The target is the FBP C-terminal treble-clef zinc-finger from Humidesulfovibrio mexicanus.

Target sequence: MESMTAATILAAFTRRQRRYVVLPDLGGVDWERLDYLGWAHASGHMAYVVYNHERPAVGLVLRRTKLTGAQRPKLCSWCLTTHQGCGVNLFTAQIGDNAARVHGDYVCNDLRCSAYVRGLLRTGVGQMRETITVGERVARLRTNVERFIRSVYGEGAQV

Starting minibinder sequence: HIGYTKSELFNIIYDVIEEFLDKEEENEEVAEIVVEEFVKKHGLNKKVKEMLKYFMKLVLESDENLIDLMFKALDKFLN

A model of the two together, with the target as the first chain:
């Protein structure tokens, strides 16, 4: 993805959303190997995503539900990486101004989908065998993130 | 026991602040109305109501990040 600054990251969020946003540590970010920038609030209850392959850049404020005691492997809805137990969480975004209207997906808890699809990280569990290339996995990841963005913001989000 | 987990309380506070931010004005009178209506709607107990009132006071007094204020209120309520 295109590199971002603290200012351009904040600009991807609405004025209302910025009241919830904390800035990430941008030191050492490998922008060329990211499909989205994802980070979590230190509390563990909130997460944030910025996606800028489409202009303008789009921010997501996510609530994260901690999974407890899960023993079965779980699949990330965005990158399709299989994780043990707590490696996947439910992330929800509010649709509009109504806190009761949410859209959610089960996603890599560390928000490192871009690293998993490129083989830069491994989860320690068996992965689904696929006949598609790394480039096709990256494209599918971006399609799935864009679909999530459209579910939250509608067609006006340019994704 | 009918207790609330930290995650449940966090989500309660989040939903309350979202209702408050949906109002045209951000003042003490509106904050009290939002808390009272939310507590009645969801049958929340007195301790949770006091936590919400404390949280709304922090929001009105500070421009700090709302998540940081939520955890200030949670820490006070749980201690």
């Amino acid at each position: 993805m295109e590199s971002m600054t603290a200012a351009t990251i904040l600009a991807a969020f609405t004025r209302r959303q910025r009241r919830y946003v904390v800035l990430p540590d941008l030191g050492g970010v490998d922008w060329e190997r990211l499909d989205y920038l994802g980070w979590a609030h230190a509390s563990g209850h909130m997460a944030y995503v910025v996606y800028n392959h489409e202009r303008p850049a789009v921010g997501l404020v996510l609530r994260r539900t901690k999974l407890t005691g899960a023993q079965r492997p779980k699949l990330c809805s965005w990158c399709l990486t299989t994780h043990q137990g707590c490696g996947v969480n439910l992330f929800t975004a509010q649709i509009g101004d109504n806190a009761a209207r949410v859209h959610g997906d089960y996603v890599c808890n560390d928000l490192r989908c871009s690293a998993y699809v490129r083989g830069l990280l491994r989860t320690g569990v068996g992965q689904m065998r696929e006949t598609i290339t790394v480039g096709e996995r990256v494209a599918r990841l971006r399609t799935n993130v864009e679909r999530f963005i459209r579910s939250v913001y509608g067609e006006g989000a340019q994704v | 026991h009918i207790g609330y987990t930290k995650s449940e309380l966090f989500n309660i506070i989040y939903d309350v602040i979202e209702e408050f931010l949906d109002k045209e004005e951000e003042n003490e009178e509106v904050a009290e109305i939002v808390v009272e209506e939310f507590v009645k709607k969801h049958g929340l107990n007195k301790k949770v109501k006091e936590m919400l009132k404390y949280f709304m006071k922090l929001v009105l007094e500070s421009d700090e990040n709302l998540i940081d204020l939520m955890f200030k209120a949670l820490d006070k309520f749980l201690n």

Every structure and every effect on binding described here is a computed prediction, and none has been measured.

The first mutant carries Ile67Val, in helix 4 of the binder, and ranks far better than the starting design. Valine, shorter by a methylene group, rests against the same target residues as isoleucine: Tyr20, His41 and Met46. The difference appears in helix 1, where the binder's Tyr14 leaves the target's Met46 to pack against and hydrogen-bond with Gln94. The smaller side chain may let the binder settle more closely into the site. This mutant becomes the template, the best design so far, on which further substitutions are made.

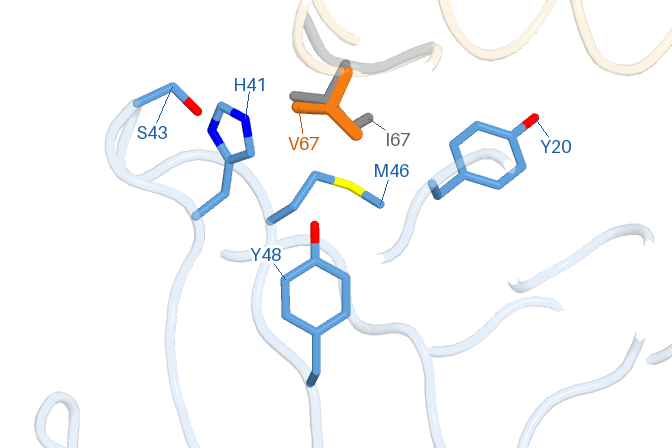
Ile67Val beside the target's Tyr20, His41, Ser43, Met46 and Tyr48, with the old side chain in gray, the new one in orange and target residues in blue. Dashes in these pictures mark polar contacts in a single prediction; the text follows the consensus of the predictions, so the two can differ.

Ile17Pro, in the binder's helix 1, ranks far worse than the template. Isoleucine lies against the ring of the target's Tyr20, whereas the proline mutant cannot be placed on the target with confidence. Proline has no backbone NH to donate within a helix, so it probably distorts helix 1 as well as removing a hydrophobic contact.

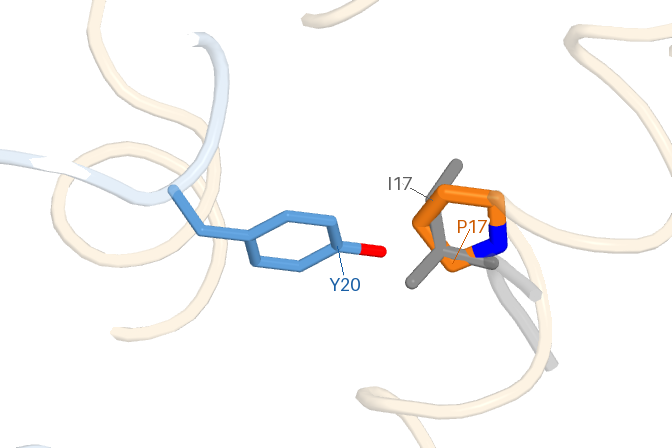
Ile17Pro with the target's Tyr20.

With Asp22Asn, further along helix 1, the design ranks far better. Aspartate forms a salt bridge with the target's Arg16, but it also lies close to the like charge of the target's Asp97. Neutral asparagine holds Arg16 through a hydrogen bond and adds one to the backbone of Asp97. Relief from repulsion, together with the new bond, seems to outweigh the lost ion pair. The template now carries Asn22 and Val67.

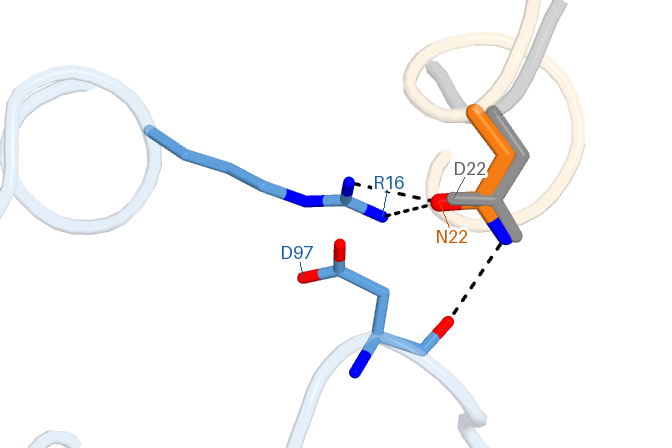
Asp22Asn with the target's Arg16 and Asp97.

Glu18Gln, a turn earlier in the same helix, ranks far worse. Glutamine preserves the hydrogen bonds to the target's Arg16, Tyr20 and Gln94, along with the packing against Gln94 and Ala99. What disappears is the salt bridge to Arg16, and the binder's Tyr14 also stops packing on Gln94. The charge itself appears to matter here, perhaps more so now that position 22 is neutral. The same acid-to-amide exchange can thus have opposite effects at neighboring positions.

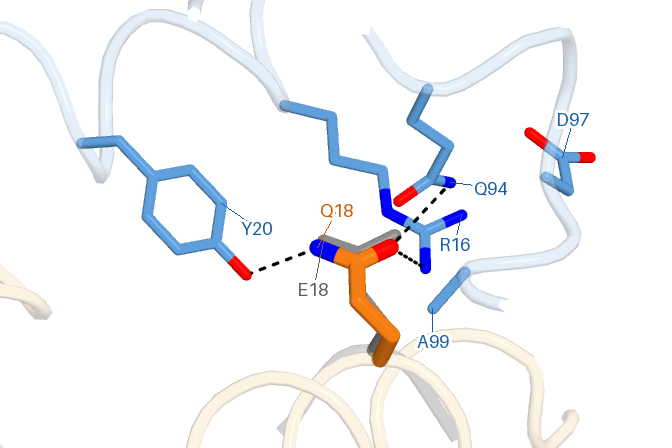
Glu18Gln among the target's Arg16, Tyr20, Gln94, Asp97 and Ala99.

The Phe10Val mutant, also altered in helix 1, ranks worse than the template. The phenylalanine ring spans the target's His45, Met46 and Arg63. Valine makes no lasting contact with the target, and the binder adopts a different pose. A short, branched side chain probably cannot reach across this patch to steady the helix.

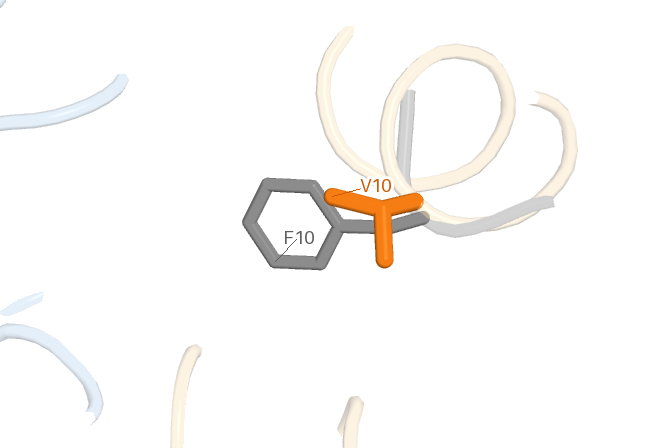
Phe10Val, with the old binder laid onto the new pose and no target residue near enough to be drawn.

Asn65Ile, in the binder loop leading into helix 4, gives a design that ranks far worse. Asparagine hydrogen-bonds to the backbone of the target's Tyr20 and Val21 and packs against Tyr20. Isoleucine has no polar side-chain group, and in a shifted pose it lies against the target's Tyr153 instead. The binder's Val67 loses the target's Tyr20, while its Ser7 and Phe71 lose His45. These scattered losses suggest that the asparagine holds the whole binder in register.

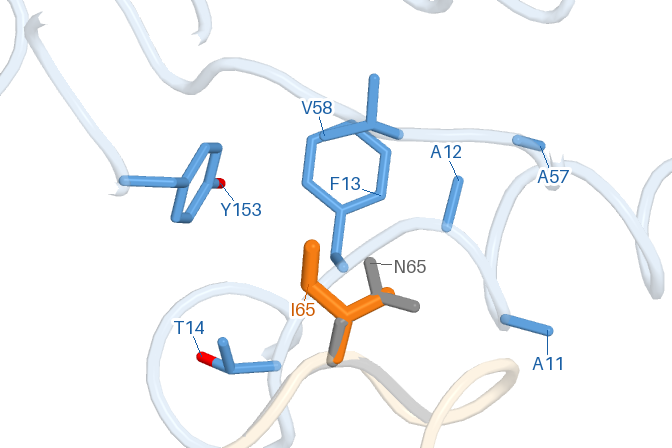
Asn65Ile, with the old binder laid onto the new pose, near the target's Ala11 to Thr14, Ala57, Val58 and Tyr153.

Back in helix 1, Phe10Met ranks far worse. The packing of phenylalanine against the target's His45, Met46 and Arg63 gives way to a complex with no reliable arrangement. Methionine is hydrophobic and longer than valine, yet neither replaces the ring. The patch therefore seems to call for a flat, rigid aromatic surface, which suits histidine and arginine partners.

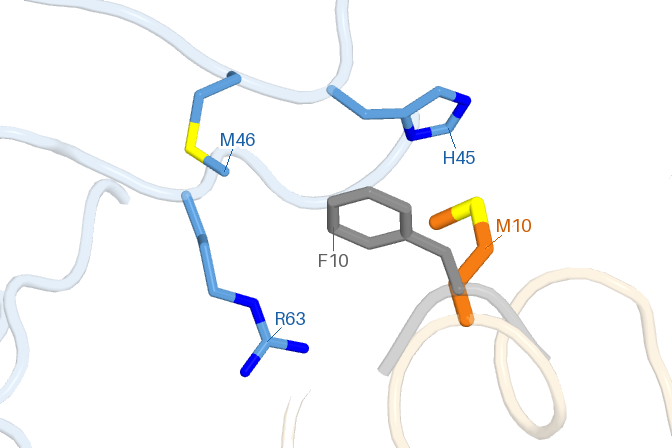
Phe10Met with the target's His45, Met46 and Arg63.

The substitution Tyr14Trp, in the middle of helix 1, also ranks far worse. Tyrosine fits among the target's Tyr20, Arg63, Gln94 and Ala99 and hydrogen-bonds to Gln94. Tryptophan retains a hydrogen bond to Gln94 and still meets Tyr20 and Arg63, but it packs on Met46 in place of Gln94 and Ala99. The larger indole may be the wrong shape for the space, although the contacts only partly explain so large a drop.

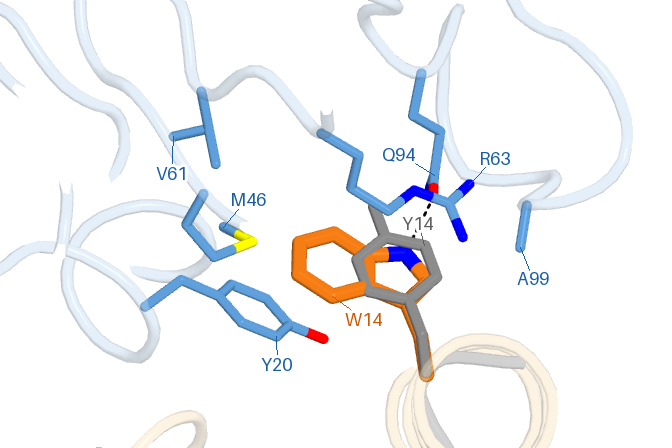
Tyr14Trp among the target's Tyr20, Met46, Val61, Arg63, Gln94 and Ala99.

Placing an acid in the binder's loop, Asn65Glu, yields a mutant that ranks far worse. No dependable pose emerges to replace the one in which asparagine bonds to the backbone of the target's Tyr20 and Val21. Glutamate is polar, but it is longer and charged, and its carboxylate can only accept hydrogen bonds. Polarity alone is evidently insufficient, and the amide's ability to donate may be what counts.

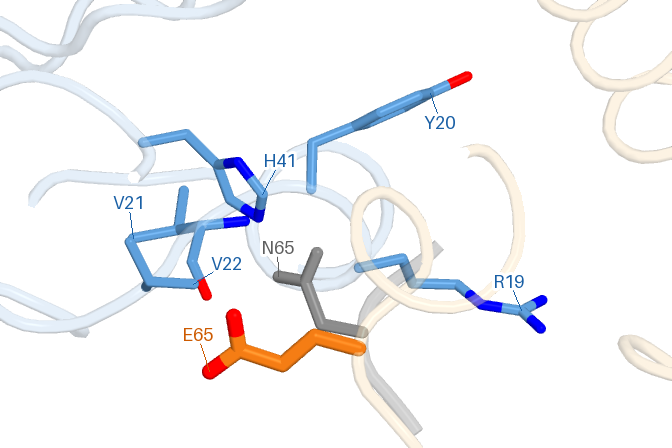
Asn65Glu, laid onto the template's pose, beside the target's Arg19, Tyr20, Val21, Val22 and His41.

Asn65Leu likewise ranks far worse. Leucine resembles asparagine in size and branching but cannot make its hydrogen bonds to the target's backbone, and the placement of the binder is again uncertain. Taken together, isoleucine, glutamate and leucine point to a need for the amide group at this position.

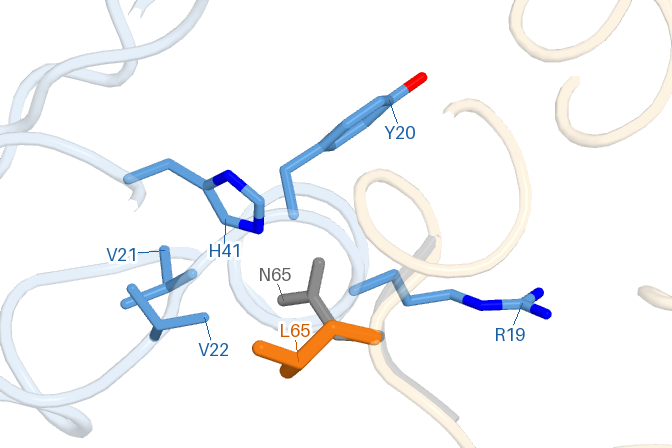
Asn65Leu, laid onto the template's pose, beside the target's Arg19, Tyr20, Val21, Val22 and His41.

When helix 1 carries Tyr14Ser, the design ranks far worse. Serine keeps a hydroxyl but lacks the ring that fills the space among the target's Tyr20, Arg63, Gln94 and Ala99. The binder takes up another pose, with the serine hydrogen-bonded to the backbone of the target's Pro73. Since tryptophan also fares poorly, the site appears to select for the particular size and reach of tyrosine.

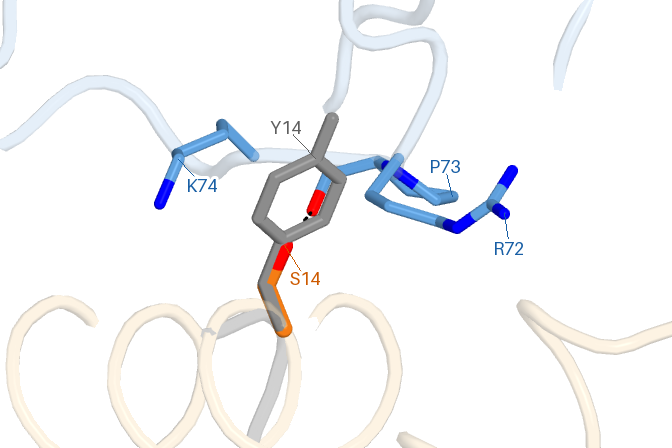
Tyr14Ser, with the old binder laid onto the new pose, near the target's Arg72, Pro73 and Lys74.

Val67Ile restores the original residue in helix 4, now alongside Asn22, and ranks far worse than the template. Both side chains touch the target's Tyr20, His41 and Met46, but with isoleucine the binder's Tyr14 no longer packs on the target's Gln94. This mirrors the first mutant and supports the inference that extra bulk at position 67 disturbs the seating of helix 1.

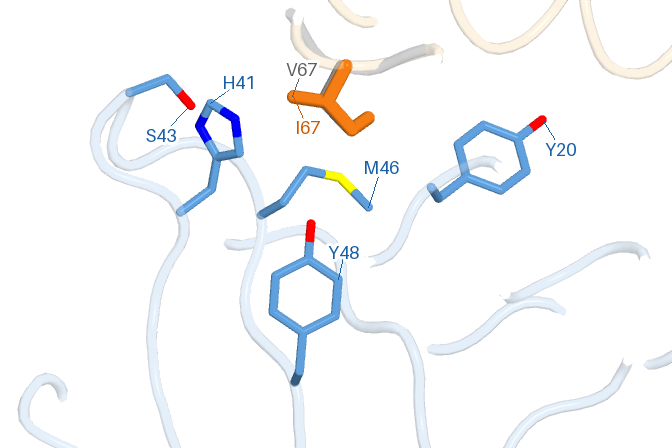
Val67Ile beside the target's Tyr20, His41, Ser43, Met46 and Tyr48.

Phe71Met, a turn further along helix 4, ranks better. Methionine covers the target's Ser43 and His45 just as phenylalanine does, while the binder's Ser7 loses its hydrogen bond to His45. A flexible chain may conform to this target loop more easily than a ring, but the contacts do not themselves account for the gain. Met71 joins Asn22 and Val67 in the template.

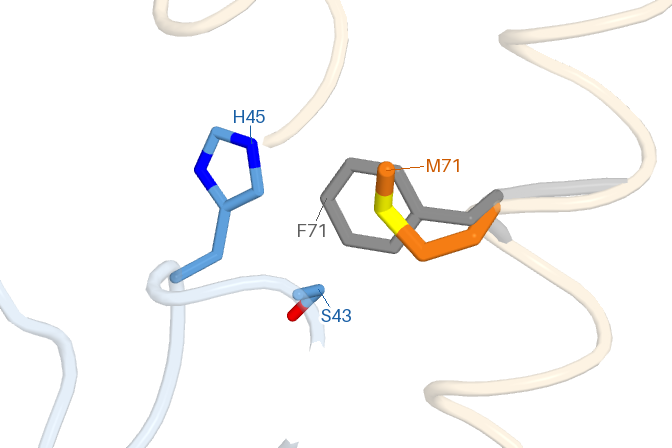
Phe71Met with the target's Ser43 and His45.

Ser7Phe, near the start of helix 1, leaves the ranking essentially unchanged. In this template serine only grazes the target's His45, and phenylalanine reaches the target's Thr65 instead. The position seems peripheral, since a large change in size and polarity makes little difference. The template keeps Ser7.

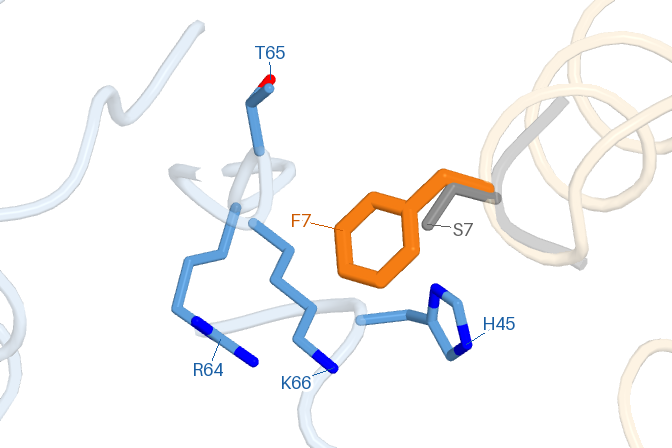
Ser7Phe near the target's His45, Arg64, Thr65 and Lys66.

The mutant with Asn11Pro, in helix 1, ranks far worse. Asparagine hydrogen-bonds to the target's Arg63, which proline scarcely reaches. The binder's Tyr14 moves from the target's Gln94 to Met46, and the binder's Ile17 loses the target's Tyr20, which the binder's Met70 now touches. As at position 17, proline probably deforms the helix, so the decline cannot be assigned to the missing hydrogen bond alone.

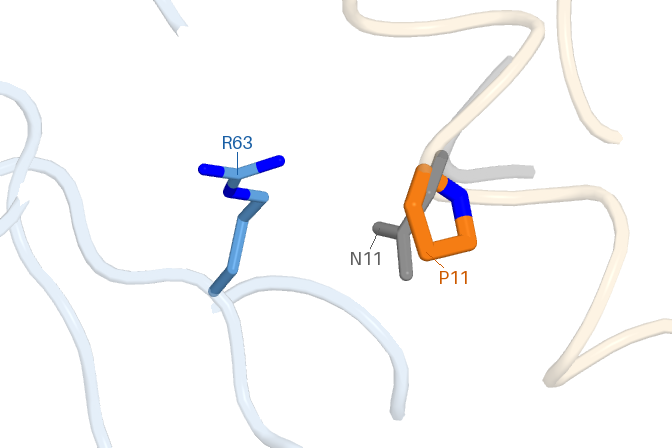
Asn11Pro with the target's Arg63.

Glu18Lys reverses a charge in helix 1 and ranks far worse. Lysine still packs on and hydrogen-bonds to the target's Gln94, but it sets a positive charge beside Arg16 where glutamate forms a salt bridge, and it loses the contacts with Tyr20 and Ala99. The binder's Tyr14 slips from the target's Gln94 and Ala99 onto Met46. An added hydrogen bond from the binder's Asn65 to the backbone of the target's Arg19 does not compensate. With glutamine also ranking poorly, the likeliest requirement here is a negative charge.

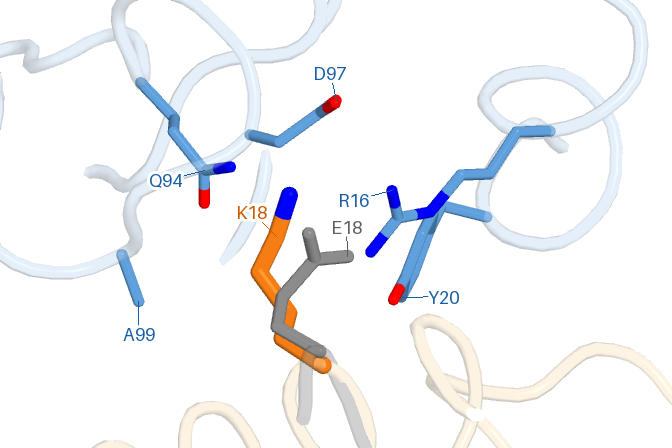
Glu18Lys among the target's Arg16, Tyr20, Gln94, Asp97 and Ala99.

The best design overall combines Asp22Asn, Ile67Val and Phe71Met. It ranks far better than the starting design, and its interface is predicted with confidence.

Final sequence: HIGYTKSELFNIIYDVIEEFLNKEEENEEVAEIVVEEFVKKHGLNKKVKEMLKYFMKLVLESDENLVDLMMKALDKFLN

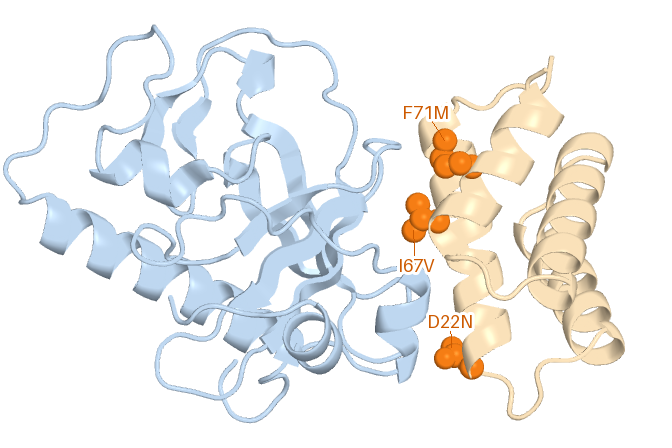
The final complex, with the target in pale blue, the binder in pale orange and the side chains that differ from the start as orange spheres.

The predictions favor a binder that surrounds the target's Tyr20 with helix 1, helix 4 and the loop before helix 4. In helix 1, they favor phenylalanine at position 10 against the target's His45, Met46 and Arg63, tyrosine at 14 reaching Gln94, and isoleucine at 17 against Tyr20. The target's Arg16 is best met by a charged glutamate at binder position 18 and a neutral asparagine at 22, where an acid would lie close to the target's Asp97.

In the binder's loop, the preferred residue is Asn65, whose amide can pair with the backbone of the target's Tyr20 and Val21. In helix 4, the compact Val67 suits the target's Tyr20, His41 and Met46, and Met71 suits Ser43 and His45. The binder's Leu21, Glu26, Leu66 and Asp68 add contacts with the target's Arg16, Arg19, Tyr20 and His41, but their importance is untested. Position 7 appears tolerant.

The predictions disfavor proline within helix 1, loss of the ring at position 10, a much larger or smaller residue at 14, a neutral or positive residue at 18, a hydrophobic or acidic one at 65, and extra bulk at 67. Many of the poorer mutants pull the binder's Tyr14 out of its packing against the target's Gln94, which makes that contact a useful sign of a well-seated design.